# Side-chain swaps in a nanobody modelled against PqqD

A tyrosine on a β-strand marks this site on coenzyme PQQ synthesis protein D (PqqD) from Acidobacteriaceae, offering a ring for packing and polar groups for hydrogen bonding. All structures were model-generated, and all binding effects were predicted rather than measured.

Target sequence: MLTGNTTVQRVSHTIDAEFQDSLIMLDPVRGKYLALNAVGRRIWQLLEEPTTVDRLSATLLMEFDVPPTTCLDETRQLLERLSALELLQIDSHG

Starting nanobody: QVQLVESGGGSVQAGGSLRLSCAASGVIPSAPVGGWFRQAPGKQREFVAAIIVLSGSTYYADSVKGRFTITRDNAKNTMYLQMDSLKPEDTAVYYCNAAWLVGPYDVDEYWGQGTQVTVSS

A model of the two together, with the target as the first chain:
Amino acid sequence: MLTGNTTVQRVSHTIDAEFQDSLIMLDPVRGKYLALNAVGRRIWQLLEEPTTVDRLSATLLMEFDVPPTTCLDETRQLLERLSALELLQIDSHG
Amino acid sequence: QVQLVESGGGSVQAGGSLRLSCAASGVIPSAPVGGWFRQAPGKQREFVAAIIVLSGSTYYADSVKGRFTITRDNAKNTMYLQMDSLKPEDTAVYYCNAAWLVGPYDVDEYWGQGTQVTVSS
Repeated sequence: MLTGNTTVQRVSHTIDAEFQDSLIMLDPVRGKYLALNAVGRRIWQLLEEPTTVDRLSATLLMEFDVPPTTCLDETRQLLERLSALELLQIDSHG
Repeated sequence: QVQLVESGGGSVQAGGSLRLSCAASGVIPSAPVGGWFRQAPGKQREFVAAIIVLSGSTYYADSVKGRFTITRDNAKNTMYLQMDSLKPEDTAVYYCNAAWLVGPYDVDEYWGQGTQVTVSS
């Protein structure tokens, strides 16, 4: 379970294909694909540098018109999904 | 449903060339990304090449870079892998794959049945 102050960063080995406002990613190591919607794509971009769940949520609230608790919950859910797919580097759960 | 069918495999001497084709059929739009993987006996399946349909950008495993070329004919919804300067270590079953969006975080992944490539010394 990721906490709000857990440091996260994305891996760099995926092959990323933008499609409209979505992102389709291929992990060539595992031979698996993942899709991200517009908010998820923005989260993936922000994960290029180490950051925290709280910082991600704060940035997304400034850029998207979403309720704060919804933004935090969805950010956590995506990061946990990325971690389960071994696409995220984390220092407290991983 | 989407079907991917590889063709063009076969036997060739080292230094030779083969061209693999991957045709997609069924009621689908073109996939935004497609790729080739291979699996030799007793080894894990490994990445070979990928192409991004919209940008035309291509990616290759280090072991094939400079010898293999991935291309796509969007009108035919067909992807190709040109394999030049083949080596015995390129011997494997080659699989094409593609994925496209079916939900906000969901893809459908499709894999061909595979085509055998055998390179003899």

Numbering is sequential along each chain, not by an antibody scheme, and swaps always refer to the binder. Initially, target Tyr33 met the binder's Val33 (CDR1) and Asn97, Ala99, Val107 and Glu109 (CDR3). Each design was made from the best so far, called the working design.

## 1. V33I, G34L, A50W, A99M

Relative to the starting nanobody, V33I, G34L, A50W and A99M made a far poorer predicted binder. In CDR2, Trp50 covered target Ile15, Ala17, Ile24 and Leu26, while the binder's Ile33 reached only Ile24. Its Leu34 made no steady contact, Met99 stayed on target Tyr33, and Glu109 lost its hydrogen bond to that tyrosine's backbone. The added bulk may have unseated the binder.

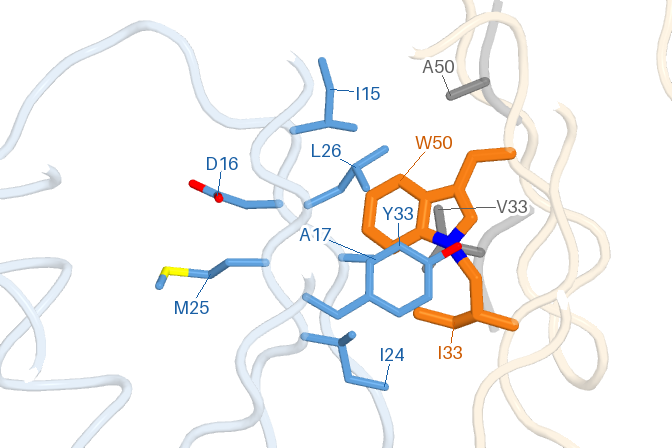
A50W and V33I near target Ile15, Ala17, Ile24 and Leu26, with old side chains gray, new ones orange and target residues blue. Dashes in these pictures mark polar contacts in a single prediction; some don't hold up in repeat predictions, and the text doesn't count them.

## 2. V33I, G34M

The variant with V33I and G34M, both in CDR1, was predicted to bind more tightly and became the working design. Valine had touched target Ala17 and Tyr33; isoleucine also reached Ile15, Ile24, Met25 and Leu26. Binder Met34, like the glycine before it, only grazed the target. Fuller coverage of this hydrophobic patch plausibly helped, although neither swap was tested alone.

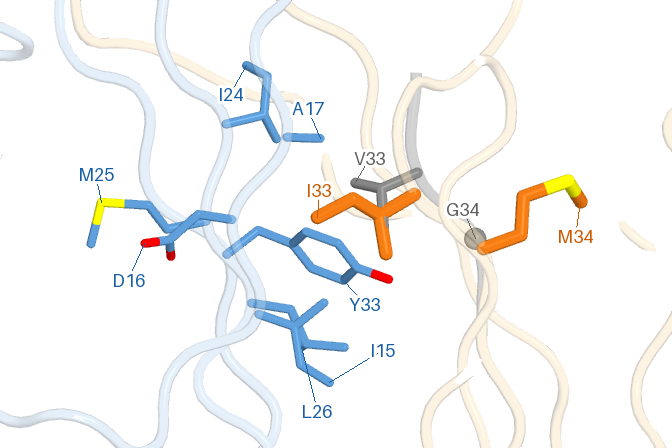
V33I and G34M beside target Ile15, Ala17, Ile24, Met25, Leu26 and Tyr33.

## 3. I52F, S57G, D106E, V107L

The I52F, S57G, D106E, V107L variant looked like a much worse binder in the model. In CDR2, Phe52 kept target Ala17 but lost Ile15, and Gly57 remained out of contact. In CDR3, Glu106 stayed marginal, while Leu107 added target Ile24 and Leu34. The binder's Ile33 lost Ile15, Ala17 and Ile24, suggesting that larger side chains had displaced it.

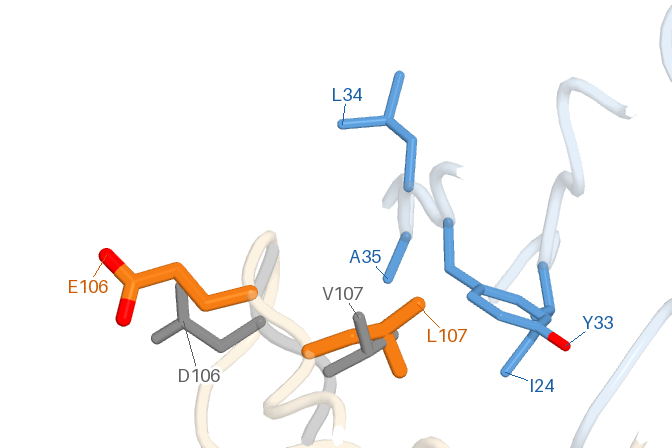
V107L and D106E near target Ile24, Tyr33, Leu34 and Ala35.

## 4. S30F, V107N

The predicted outcome of S30F and V107N was essentially no change, so the working design stood. In CDR1, Phe30 rested on target Phe19, which serine had only brushed. Asn107 preserved valine's contacts with target Tyr33 and Ala35, so this position apparently tolerated a compact polar residue.

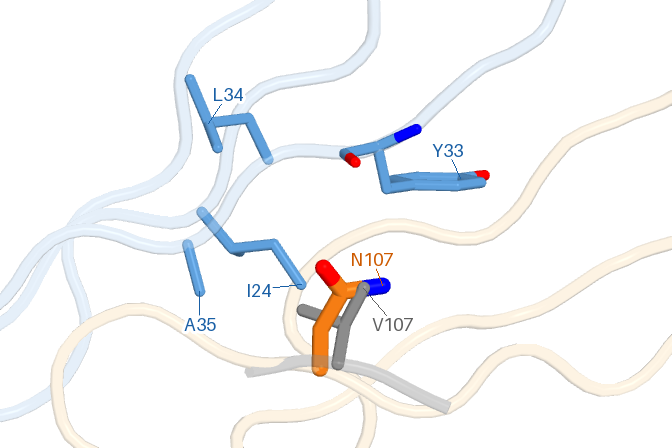
V107N with target Ile24, Tyr33, Leu34 and Ala35.

## 5. S30H, Y59A

S30H and Y59A made the nanobody a poorer predicted binder than the working design. His30 was as peripheral to target Phe19 as serine had been. In CDR2, Ala59 still touched target Ile15, but a methyl group buries less surface than an aromatic ring, which may explain the loss.

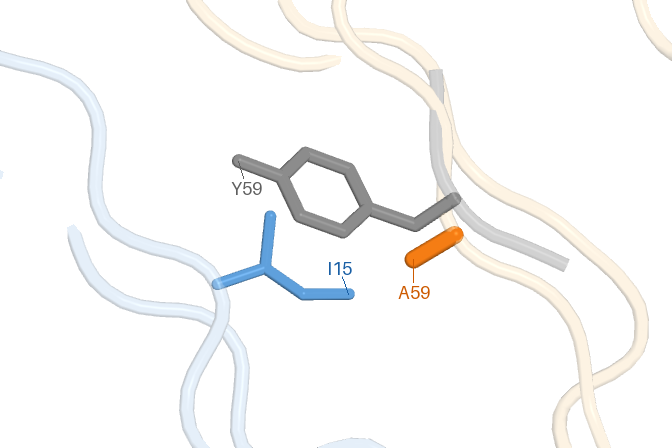
Y59A beside target Ile15.

## 6. I33P, I52V

The I33P, I52V variant was expected to bind less tightly than the working design. Binder Pro33 gave up target Ile15, Met25 and Leu26, and Val52 also lost Ile15. The neighbouring binder Pro32 came away from target Phe19 and Ile24. Proline may have reshaped CDR1 as well as covering less of the patch.

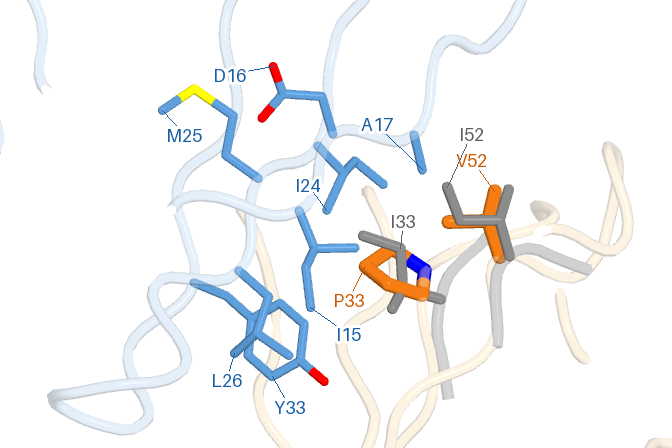
I33P and I52V near target Ile15, Ala17, Ile24, Met25 and Leu26.

## 7. A98L, D106N, V107L, E109M

With A98L, D106N, V107L and E109M in CDR3, the modelled binder looked worse. Leu98 had no steady contact, Asn106 remained marginal, and Leu107 again added target Ile24 and Leu34. Met109 lay against target Tyr33, but its side chain could not replace glutamate's hydrogen bond to the backbone. Binder Pro104 also lost its backbone bond to target Asn37, and binder Ile33 lost Ile15 and Met25. These losses probably outweighed the new packing.

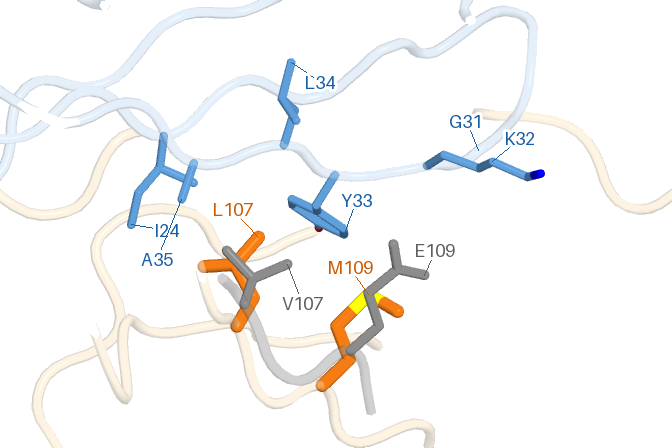
V107L and E109M near target Ile24, Lys32, Tyr33, Leu34 and Ala35.

## 8. Y105D

The computed outcome of Y105D was an improvement, and it joined the working design. In CDR3, aspartate kept tyrosine's packing on target Leu36 and Asn37 but not its hydrogen bond to Asn37. Nearby, the backbone of binder Pro104 gained a hydrogen bond to target Ser22, Leu101 reached the same serine, and Val107 reached target Leu34. Removing the ring may have let the loop settle closer.

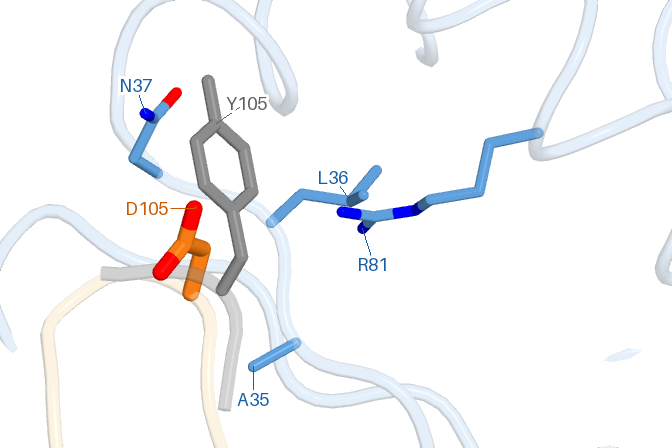
Y105D with target Ala35, Leu36, Asn37 and Arg81.

## 9. V53T, N97S, P104N, D106E

V53T, N97S, P104N and D106E together made a better predicted binder, and all were carried forward. Thr53 in CDR2 remained off the target, and Glu106 only skimmed target Ala35. Ser97 retained asparagine's hydrogen bond and packing with target Tyr33. Asn104 kept the backbone bond to target Ser22 but exchanged the one to Asn37 for packing, while binder Asp105 left target Leu36. The contacts did not explain the gain.

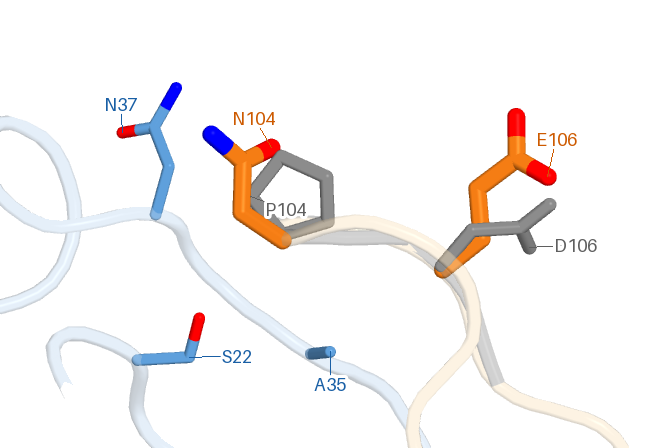
P104N and D106E near target Ser22, Ala35 and Asn37.

## 10. N104T

The N104T variant was predicted to bind about as tightly as the working design and was not kept. Threonine lost the packing on target Asn37, while binder Asp105 regained Leu36. The hydrogen bond to target Ser22 persisted, as suits a bond made through the binder's backbone.

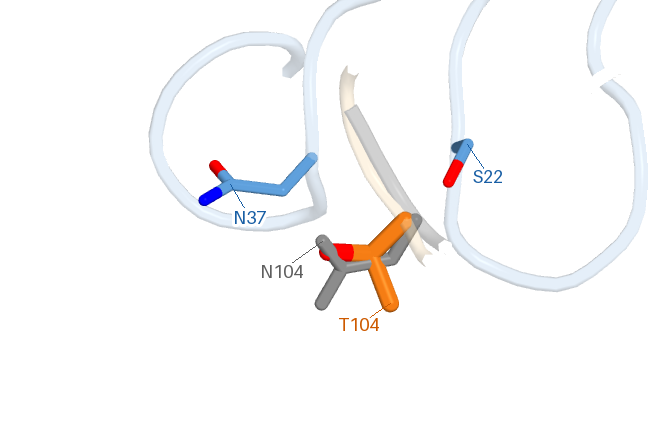
N104T beside target Ser22 and Asn37.

## 11. E106L

In the model, the E106L variant looked neither better nor worse. Leucine, like glutamate, made only glancing contact with target Ala35, so its hydrophobic side chain presumably had little to bury.

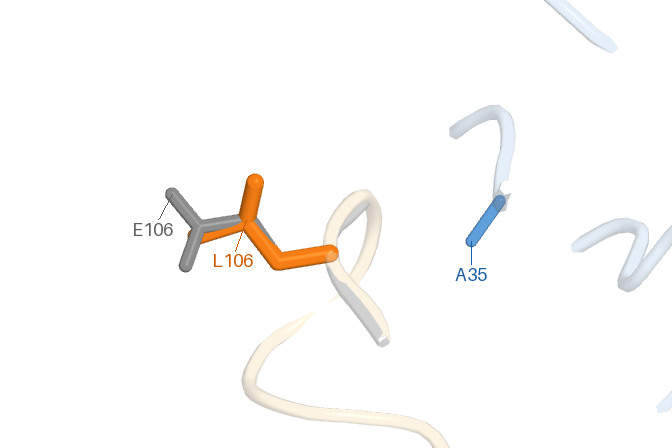
E106L beside target Ala35.

## 12. I52R, N104L

The predicted outcome of I52R and N104L was no appreciable change. Arg52 still packed on target Ile15 and Ala17, as its aliphatic stem allows, and added a hydrogen bond to the Asp16 backbone. Leu104 kept the bond to target Ser22 but left Asn37. The extra hydrogen bond brought no net benefit, perhaps because it only replaced one to water.

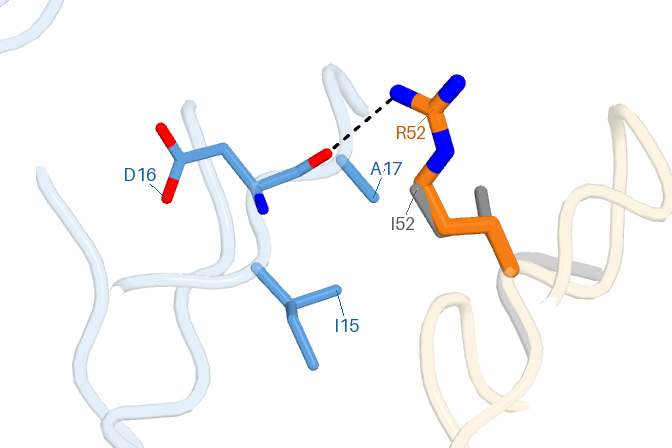
I52R with target Ile15, Asp16 and Ala17.

## 13. P32Y, E109W

Relative to the working design, P32Y and E109W made a poorer predicted binder. Binder Tyr32 met the same target residues as proline, Phe19 and Ile24. Trp109 packed on target Tyr33 without the bond to its backbone. The binder's Ile33 lost target Ile15 and Met25, and its Leu101 lost Phe19. Either the missing bond or the bulkier rings could have been responsible.

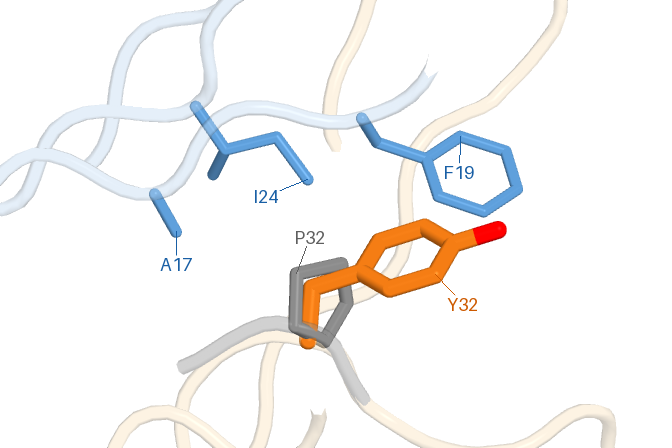
P32Y near target Ala17, Phe19 and Ile24.

## 14. I33N, G35A

The I33N, G35A variant was expected to bind about as tightly as the working design, which was retained. Binder Asn33 surrendered most of isoleucine's packing but kept target Tyr33 and hydrogen-bonded to the Ile15 backbone. Binder Ala35 lightly touched target Leu26 and Tyr33, and Ala50 gained Ile15. These contacts may have compensated for the lost hydrophobic cover.

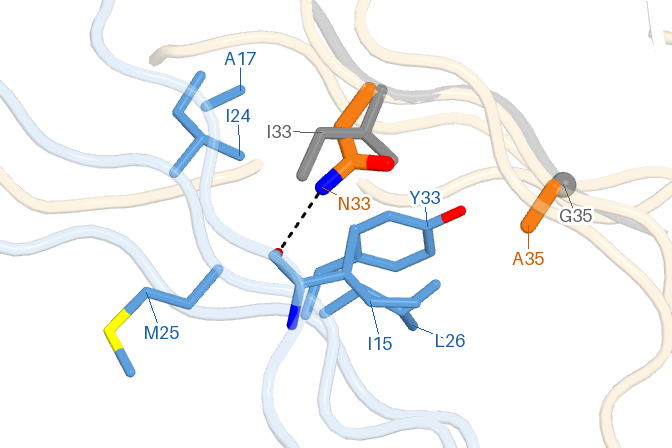
I33N and G35A near target Ile15, Ile24, Leu26 and Tyr33.

## 15. E106T

The modelled E106T variant looked no better and no worse than the working design. Threonine hardly reached target Ala35, much like glutamate and leucine, suggesting that neither charge nor size mattered much at this edge.

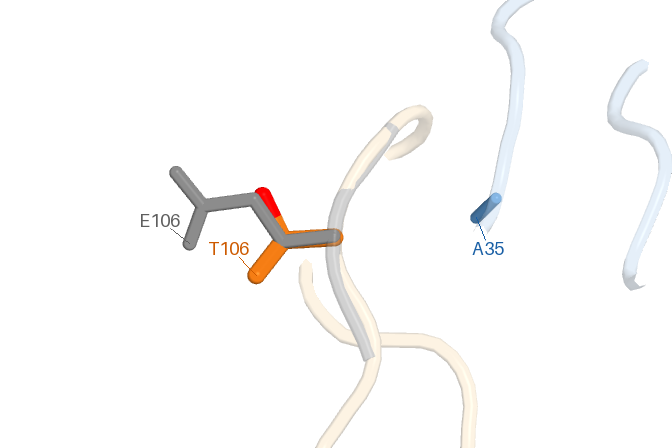
E106T beside target Ala35.

## 16. I52F, L54R, S97N, V107L

The computed outcome of I52F, L54R, S97N and V107L was a large loss. Phe52 extended onto target Asp16 and Ile24, Arg54 brushed target Phe19 and Gln20, and Asn97 kept the bond to target Tyr33. Leu107 lost target Ile24, and the binder's Ile33 lost Ile15, Ala17 and Met25. As in design 3, the I52F and V107L pair may have crowded that isoleucine.

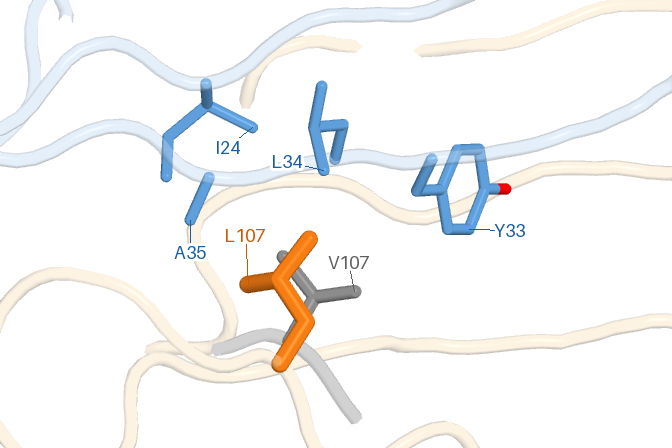
V107L with target Ile24, Tyr33, Leu34 and Ala35.

## 17. I52V

I52V gave a binder predicted to be equivalent to the working design. Valine kept target Ala17 and lost Ile15, evidently at little cost. This pointed to I33P as the likelier cause of the loss in design 6, although the background had since changed.

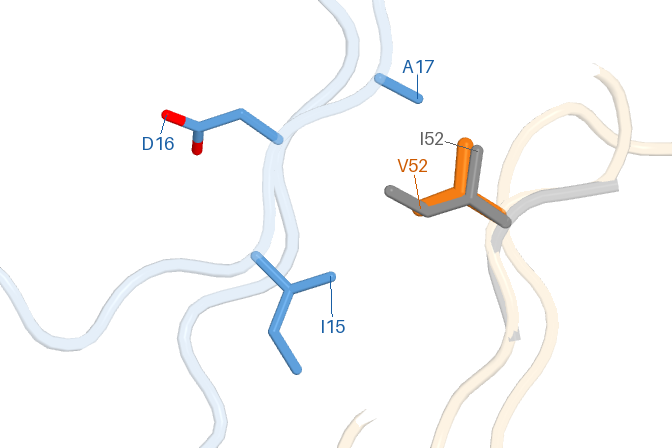
I52V with target Ile15, Asp16 and Ala17.

## The best design and the preferences of the site

Design 9 was the best overall, carrying V33I, G34M, V53T, N97S, P104N, Y105D and D106E. It was predicted to bind far better than the starting nanobody, with a confidently modelled interface.

Final sequence: QVQLVESGGGSVQAGGSLRLSCAASGVIPSAPIMGWFRQAPGKQREFVAAIITLSGSTYYADSVKGRFTITRDNAKNTMYLQMDSLKPEDTAVYYCSAAWLVGNDEVDEYWGQGTQVTVSS

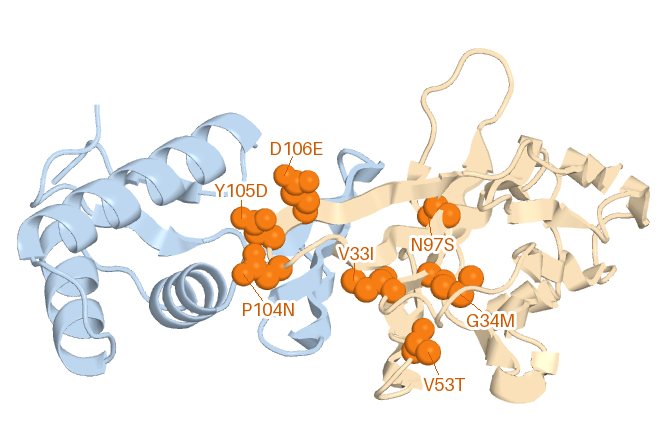
The final complex, with the target pale blue, the binder pale orange and side chains that differ from the start as orange spheres.

The predictions favored covering the target's hydrophobic strands with moderately sized side chains. Binder Ile33 lay at the centre, spanning target Ile15, Ala17, Ile24, Met25, Leu26 and Tyr33; a backbone-bonding asparagine, paired with G35A, did about as well. Around it, the binder's Pro32 and Leu101 covered target Phe19 and Ile24, Ile52 and Tyr59 met Ile15, and framework Phe37 and Phe47 met Pro28.

At target Tyr33, the predictions favored a small hydrogen-bonding residue at binder position 97, a compact one at 107, and glutamate at 109 to bond to the backbone. Aspartate was preferred to tyrosine at 105, while 104 and 106 accepted varied side chains.

The predictions argued against crowding the patch or giving up the Glu109 bond. Trp50, Phe52, Leu107 and replacements of Glu109 appeared only in poorer designs, as did proline at 33 and alanine at 59, although none was tested alone.